The binder covers a largely helical surface of Cyclin-A2, a regulator of cyclin-dependent kinases, where nonpolar side chains lie among scattered polar and charged ones. It is a 65-residue minibinder that lays two helices across this surface.

Target sequence: MTIVYSFSFQFLGELSLIDADPYLKYVPSVIAGAAFHLALQTVTGQSWPESLVQKTGYTLESLKPCLLDLQQTYLRAPQHAQQSIREKYKHAKYHGVSLLSPPDTLHA

Starting binder: NKAFDILLDLVVPFMKKEDKAAAEAAAAADDDDDLLERYYREMAKIWGEDGNKIVDTVEKAEKNQ

The predicted pose of the binder on its target:
């Protein structure tokens, strides 16, 4: 089911590009890390892997401020004025990952 | 499993490419509005192009498991 994680990661990353407001304060690699963690939690309940902590130096704690913003973006996406990204990721080609339920509570 | 390990190996170069592109956009920008335009153009390109390459590689790896 790694392909589903990969599409969810891509979807969340693209969502973060719609609005500048919360995401300009983060280095892009932090945004990618938050998207990766949130995709894992959404699909399987897993967390940011220790191997990526070792390779990037980013802990889950260091990602948490961006992760909270991205969780809100994910939860509010159905009510956003721009729906083109959600419509893209509803297709079977992308395993309908935009239809997955966002987590209400983040692992820390 | 093998596909997940491949995904992990691809994410690190992707993140490095993003940070490099953001730094280059900042270096090339004339003012804050130009910076935002360059930044979002580059990020959309990376997520669209390199993001698709990651997914394609992972899909191939899952088929070969």
């Amino acid at each position: 089911m790694t392909i589903v994680y990969s599409f969810s990661f891509q979807f969340l990353g693209e969502l973060s590009l719609i609005d500048a407001d919360p995401y300009l304060k983060y280095v892009p690699s932090v945004i990618a890390g938050a998207a990766f963690h949130l995709a894992l939690q959404t699909v399987t309940g897993q967390s940011w892997p220790e191997s990526l902590v070792q390779k990037t130096g980013y802990t889950l704690e260091s990602l948490k401020p961006c992760l909270l913003d991205l969780q809100q973006t994910y939860l509010r996406a159905p009510q956003h004025a721009q729906q083109s990204i959600r419509e893209k990721y509803k297709h079977a080609k992308y395993h309908g990952v935009s239809l997955l339920s966002p987590p209400d509570t983040l692992h820390a | 499993n093998k596909a997940f390990d491949i995904l992990l190996d691809l994410v690190v170069p992707f993140m490095k490419k993003e940070d490099k592109a953001a730094a280059e956009a900042a270096a090339a920008a004339d003012d804050d509005d130009d910076l935002l335009e360059r930044y979002y153009r580059e990020m959309a390109k990376i997520w669209g192009e390199d993001g698709n390459k990651i997914v394609d590689t992972v899909e191939k790896a899952e088929k070969n498991q």

Every structure and binding verdict here comes from computation, not experiment. All replacements are in the binder, and each variant is built on and compared with the working design, the best so far.

We begin with L8M+G48S. Leu8, in the binder's first helix, rests against target Phe36 and Leu52, while Gly48, in the second, grazes target Gln10. The way I see it, the pair is a predicted gain for binding, and it becomes the working design. Met8 sits against target Pro49 and Leu52, binder Phe4 picks up target Phe36, and Ser48 stays near Gln10. Flexible methionine may fit better, though either replacement could be responsible.

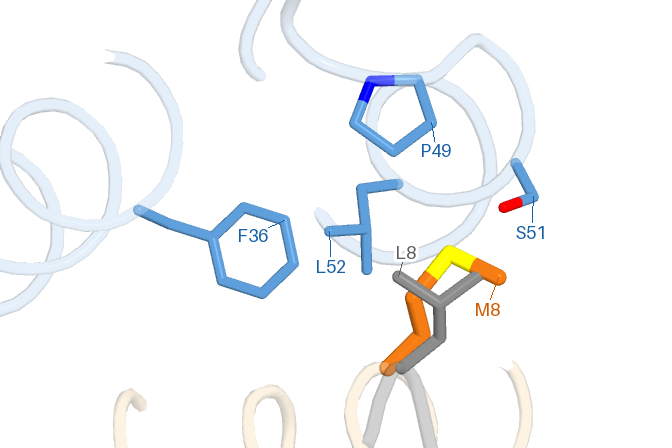
L8M beside target Phe36, Pro49, Ser51 and Leu52, with the old side chain gray, the new one orange and target residues blue. In every panel, a dashed line is a polar contact in that particular model; the text follows the consensus of the predictions, so the two can differ.

Y40L replaces a second-helix ring lying on target Leu17, Ala20 and Leu24. Relative to the working design, the modelled interaction is neither stronger nor weaker, so Tyr40 stays. Leucine only brushes Leu17 and Ala20, and binder Tyr39 loses target Leu24, suggesting that this packing contributes modestly.

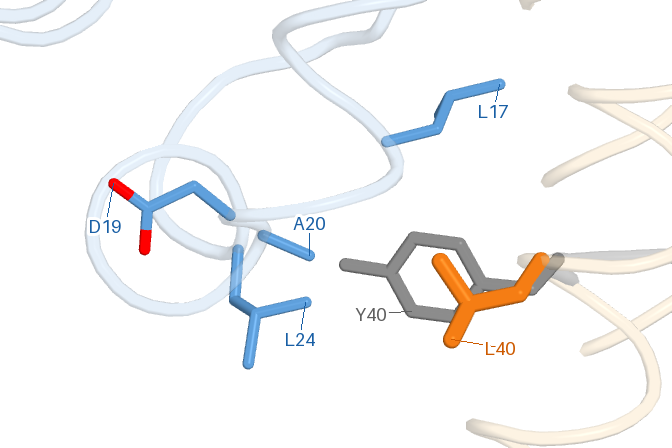
Y40L with target Leu17, Asp19, Ala20 and Leu24.

F14Y adds a hydroxyl to the first-helix ring that meets target Phe9. Per the model, it probably lowers affinity a great deal, and it is dropped. Tyrosine still meets Phe9, so the contacts offer no explanation; perhaps the hydroxyl is costly to bury in nonpolar surroundings.

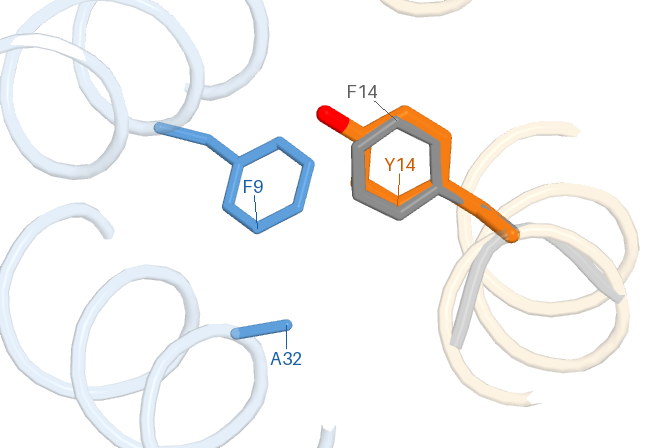
F14Y with target Phe9 and Ala32.

S48D puts a charge where serine lightly touches target Gln10. One would expect this variant to bind far more weakly, and Ser48 remains. No reliable pose emerges, so I can only guess that a site accepting glycine and serine cannot accommodate a carboxylate.

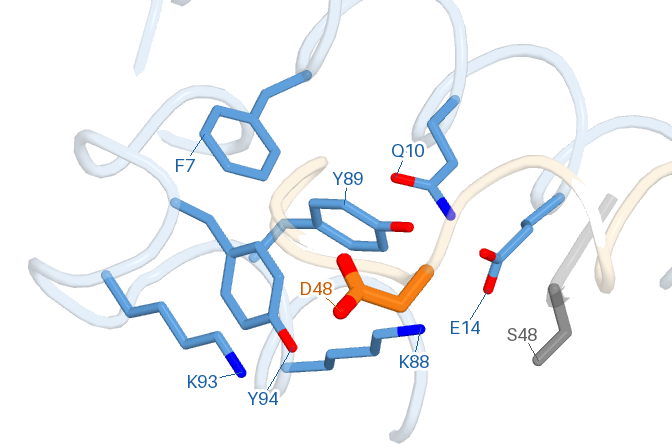
S48D laid onto the earlier design's pose, with target residues including Gln10, Glu14 and Lys88.

Y39H changes a second-helix ring resting on target Leu24 and Pro28. Honestly, the prediction looks like a wash, and Tyr39 is retained. Histidine merely skims both residues, so close packing here seems dispensable.

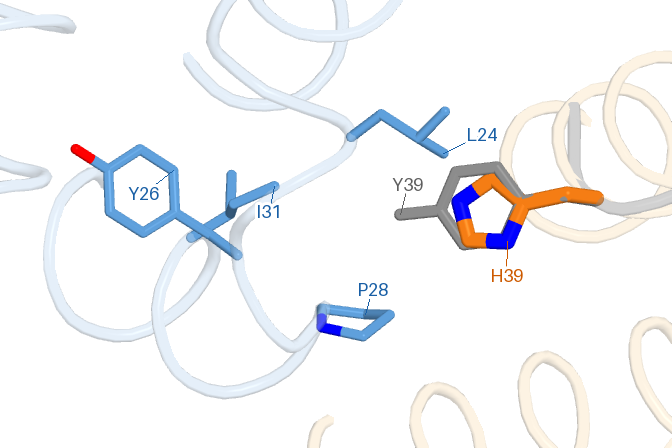
Y39H with target Leu24, Tyr26, Pro28 and Ile31.

L35F+L36R+E37R alters three consecutive second-helix residues, of which only Leu36 has a steady partner, target Leu24. Looking at this trio, the computed binding verdict is favorable, and all three are carried forward. Arg36 still lies against Leu24, Phe35 grazes it, and Arg37 has no lasting contact. Binder Met15 also gains target Ala32. These small shifts do not reveal which replacement helps.

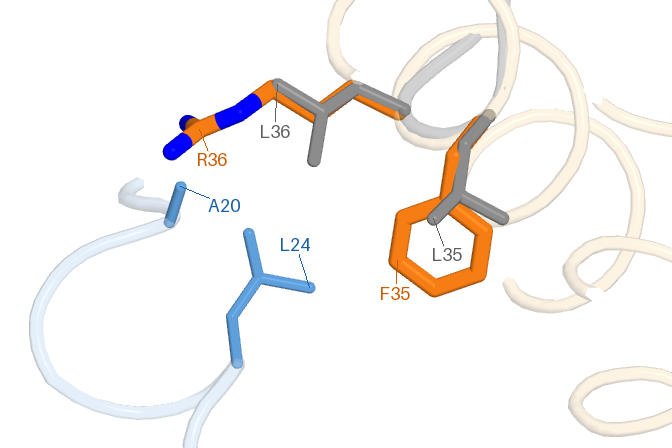
L36R and L35F with target Ala20 and Leu24.

E18A shortens a first-helix glutamate lying against target Pro28. As I see it, this is a predicted gain for binding, and Ala18 joins the working design. Alanine keeps the contact, plausibly giving the proline a nonpolar partner without a charge alongside, and it also favors helix formation.

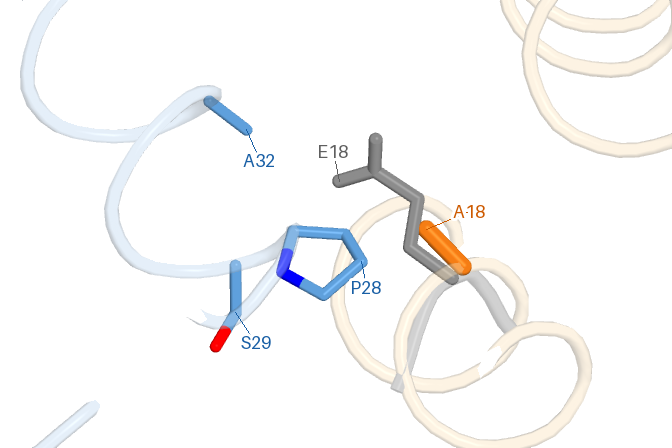
E18A with target Pro28, Ser29 and Ala32.

V55A trims a second-helix residue that meets target Ile3, Ser6 and Phe7. Relative to the working design, it makes the modelled interaction stronger, and it is adopted. Alanine retains only Phe7, and binder Val58 and Glu62 lose their packing on target Ile3, but binder Leu7 gains target Ser6. Removing a branched side chain may let the helices settle more comfortably.

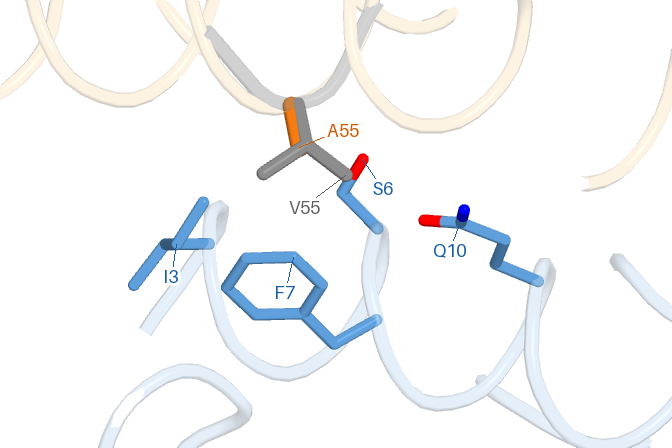
V55A with target Ile3, Ser6, Phe7 and Gln10.

In D19N+A55G, the first-helix Asp19 starts out hydrogen-bonded to target Ser29, including its backbone, and Ala55 touches target Phe7. Per the model, the pair probably leaves affinity about unchanged, and neither is kept. Asparagine preserves the hydrogen bonds, suggesting that the charge is optional, while glycine makes only glancing contact. New polar links to target Lys88, Lys93 and Tyr94 bring no net benefit.

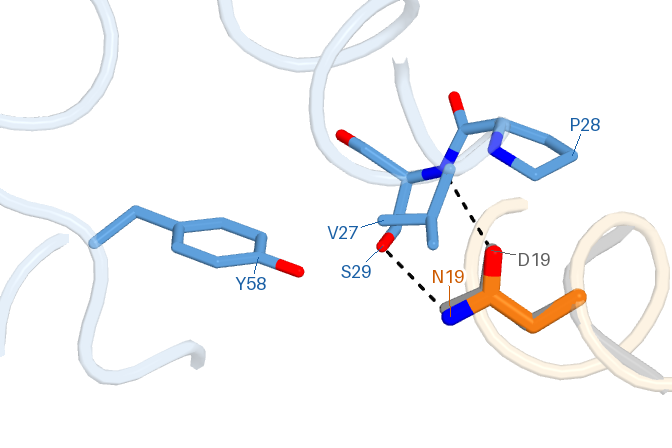
D19N with target Val27, Pro28, Ser29 and Tyr58.

V12Y+E62D changes both helices. Val12 leans on target Lys55, while Glu62 hydrogen-bonds to the backbone of target Met1, Thr2 and Ile3 and to the Thr2 side chain. One would expect this variant to bind more weakly, and it is set aside. Tyr12 adds target Thr56, but Asp62 keeps only the Ile3 bond, and binder Val11 loses target Phe9. Aspartate may be too short, although tyrosine could share the blame.

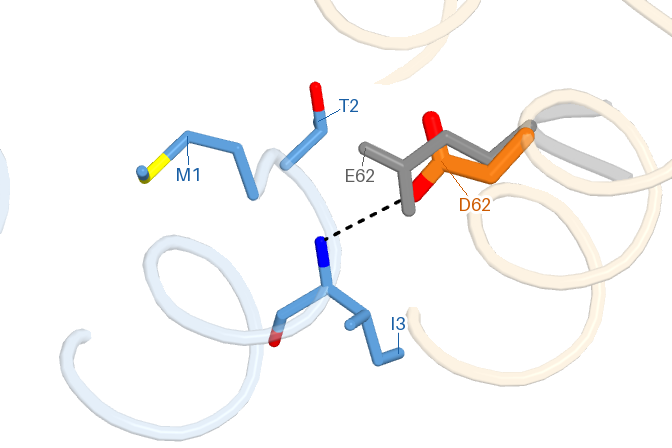
E62D with target Met1, Thr2 and Ile3.

N1T+V58K involves two neighbors of target Thr2: Asn1 grazes it from the binder's tip, and Val58 presses on it from the second helix. Honestly, the prediction looks like a large step backward, and the pair is discarded. Thr1 finds no steady partner. Lys58 still touches Thr2, but binder Phe4 and Leu7 lose it, hinting that a long, charged side chain disturbs this cluster.

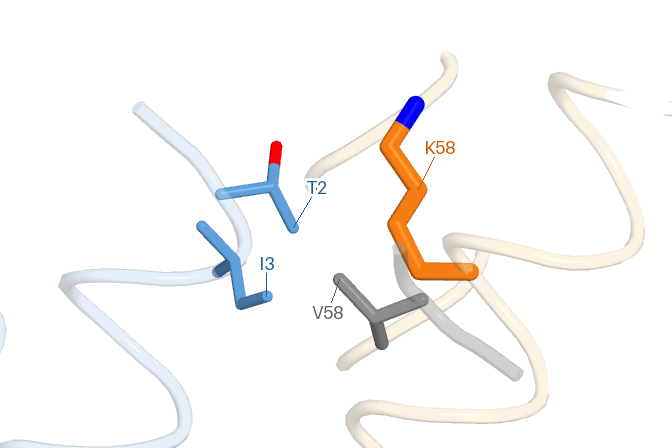
V58K with target Thr2 and Ile3.

L7A+D9L+E62L replaces Leu7, which contacts target Thr2, Ser6 and Phe36; Asp9, which forms a salt bridge with target Lys55; and the hydrogen-bonding Glu62. Here the computed verdict is strongly unfavorable, so the working design stands. Ala7 touches only target Tyr5, Leu9 has no steady partner, and Leu62 rests on target Ile3 without the hydrogen bonds. Any of these losses could matter.

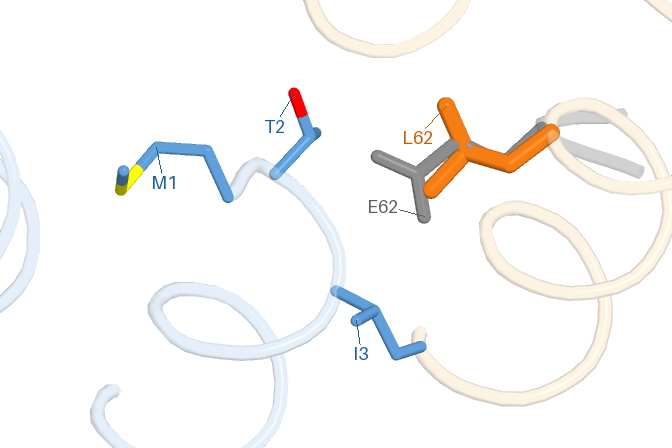
E62L with target Met1, Thr2 and Ile3.

R36F+Y39V changes two residues lying on target Leu24, with Tyr39 also covering target Pro28. To my eye, this is a predicted loss for binding, and it is not kept. Phe36 contacts target Ala20 and Leu24, but Val39 scarcely reaches Leu24, and binder Tyr40 loses both. The new ring may displace Tyr40, or valine may be too small.

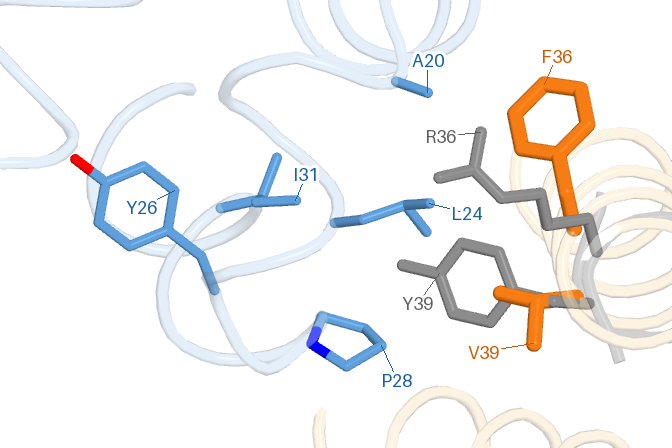
R36F and Y39V with target Ala20, Leu24, Tyr26, Pro28 and Ile31.

M43I+A55Y+E62L runs along the second helix, where Met43 meets target Leu17 and Pro28, Ala55 meets target Phe7, and Glu62 holds the start of the target chain. Against the working design, the modelled interaction is much weaker, and none is adopted. Ile43 keeps both partners, Tyr55 adds target Ile3, and Leu62 again forfeits the hydrogen bonds. Crowding at position 55 would fit the benefit of trimming valine, but it is not tested alone.

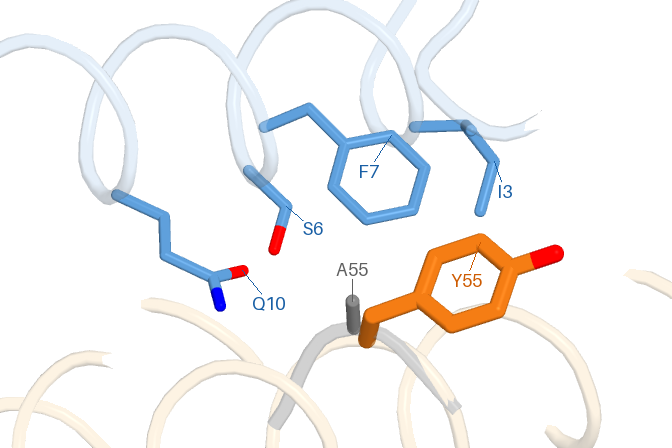
A55Y with target Ile3, Ser6, Phe7 and Gln10.

A18Y+Y39M+G51S alters Ala18 and Tyr39, both against target Pro28, and the second-helix Gly51, which grazes target Gln10. Per the model, it probably lowers affinity sharply, and it is dropped. Tyr18 extends to target Ala32, which binder Met15 loses; Met39 makes only light contact, and Ser51 presses on Gln10. Extra bulk at 18 or 51 may unsettle the fit.

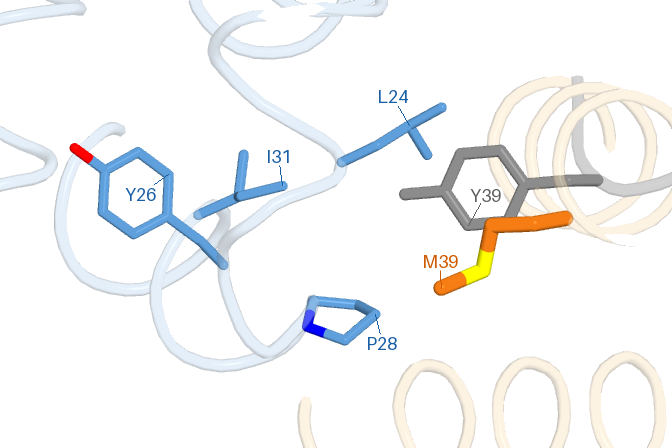
Y39M with target Leu24, Tyr26, Pro28 and Ile31.

Y39W+G51L+E62D revisits Tyr39 on target Leu24 and Pro28, Gly51 beside target Gln10, and Glu62 at the target's first residues. One would expect far weaker binding, so the working design is unchanged. Trp39 spreads over target Leu17, Tyr23, Leu24 and Ile31, and Asp62 loses the Met1 bond. Leu51 contacts target Phe9 and Gln10, while binder Trp47 loses its hold on Gln10, possibly because leucine intrudes.

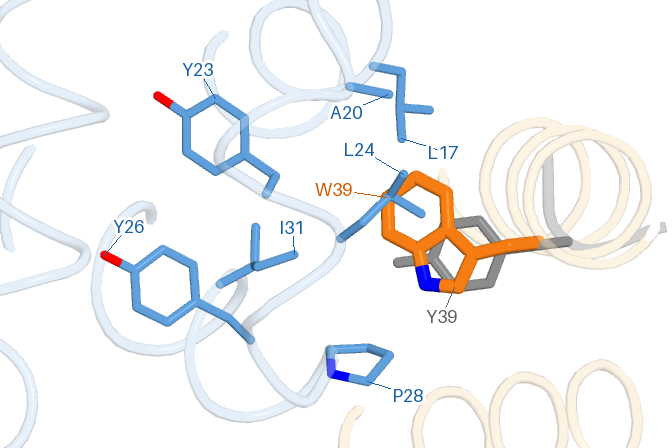
Y39W with target residues including Leu17, Tyr23, Leu24 and Ile31.

Y39W+W47T+G51Q changes the same Tyr39 and Gly51 along with Trp47, which spans target Phe9, Gln10, Gly13, Leu17 and Ala32 and makes a backbone hydrogen bond with Gln10. Frankly, the prediction looks like a big step backward, and the variant is discarded. Trp39 again reaches widely and Gln51 meets Gln10, but Thr47 touches only target Glu14. Losing the broad indole is a likely cause, though the previous variant also fares badly with Trp47 present.

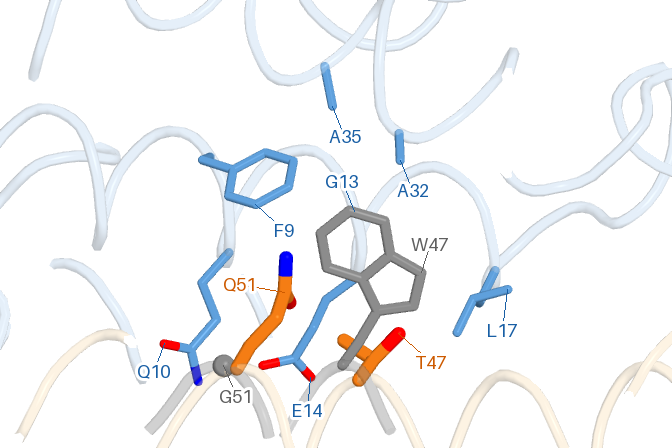
W47T and G51Q with target residues including Phe9, Gln10, Gly13, Glu14 and Leu17.

The best design overall is therefore L8M+E18A+L35F+L36R+E37R+G48S+V55A, with a confidently modelled interface and predicted binding far better than the start.

Final binder: NKAFDILMDLVVPFMKKADKAAAEAAAAADDDDDFRRRYYREMAKIWSEDGNKIADTVEKAEKNQ

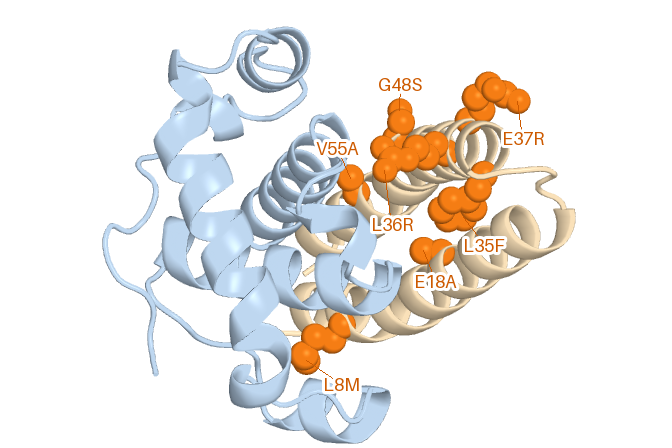
The final complex, with the target pale blue, the binder pale orange and side chains that differ from the start as orange spheres.

For this target, the predictions favor a nonpolar core: binder Phe4, Leu7, Met8 and Val11 around target Phe36 and Leu52, Phe14 against target Phe9, and Met15, Met43 and Trp47 around target Leu17, Pro28 and Ala32. Polar contacts flank it, with binder Asp9 at target Lys55, Asp19 or asparagine at target Ser29, Asn52 at target Gln10, and Glu62 at the start of the target chain. Every variant replacing Glu62 fares worse, though each carries other changes.

The predictions also favor small side chains in the binder: alanine at 18 and 55, serine at 48 and, less certainly, glycine at 51. Positions 39 and 40 tolerate histidine and leucine respectively. The clearest things to avoid are a hydroxyl on the ring at 14 and aspartate at 48. Combined replacements further caution against bulk at 18, 51 or 55, lysine at 58, and shrinking Leu7 or Trp47.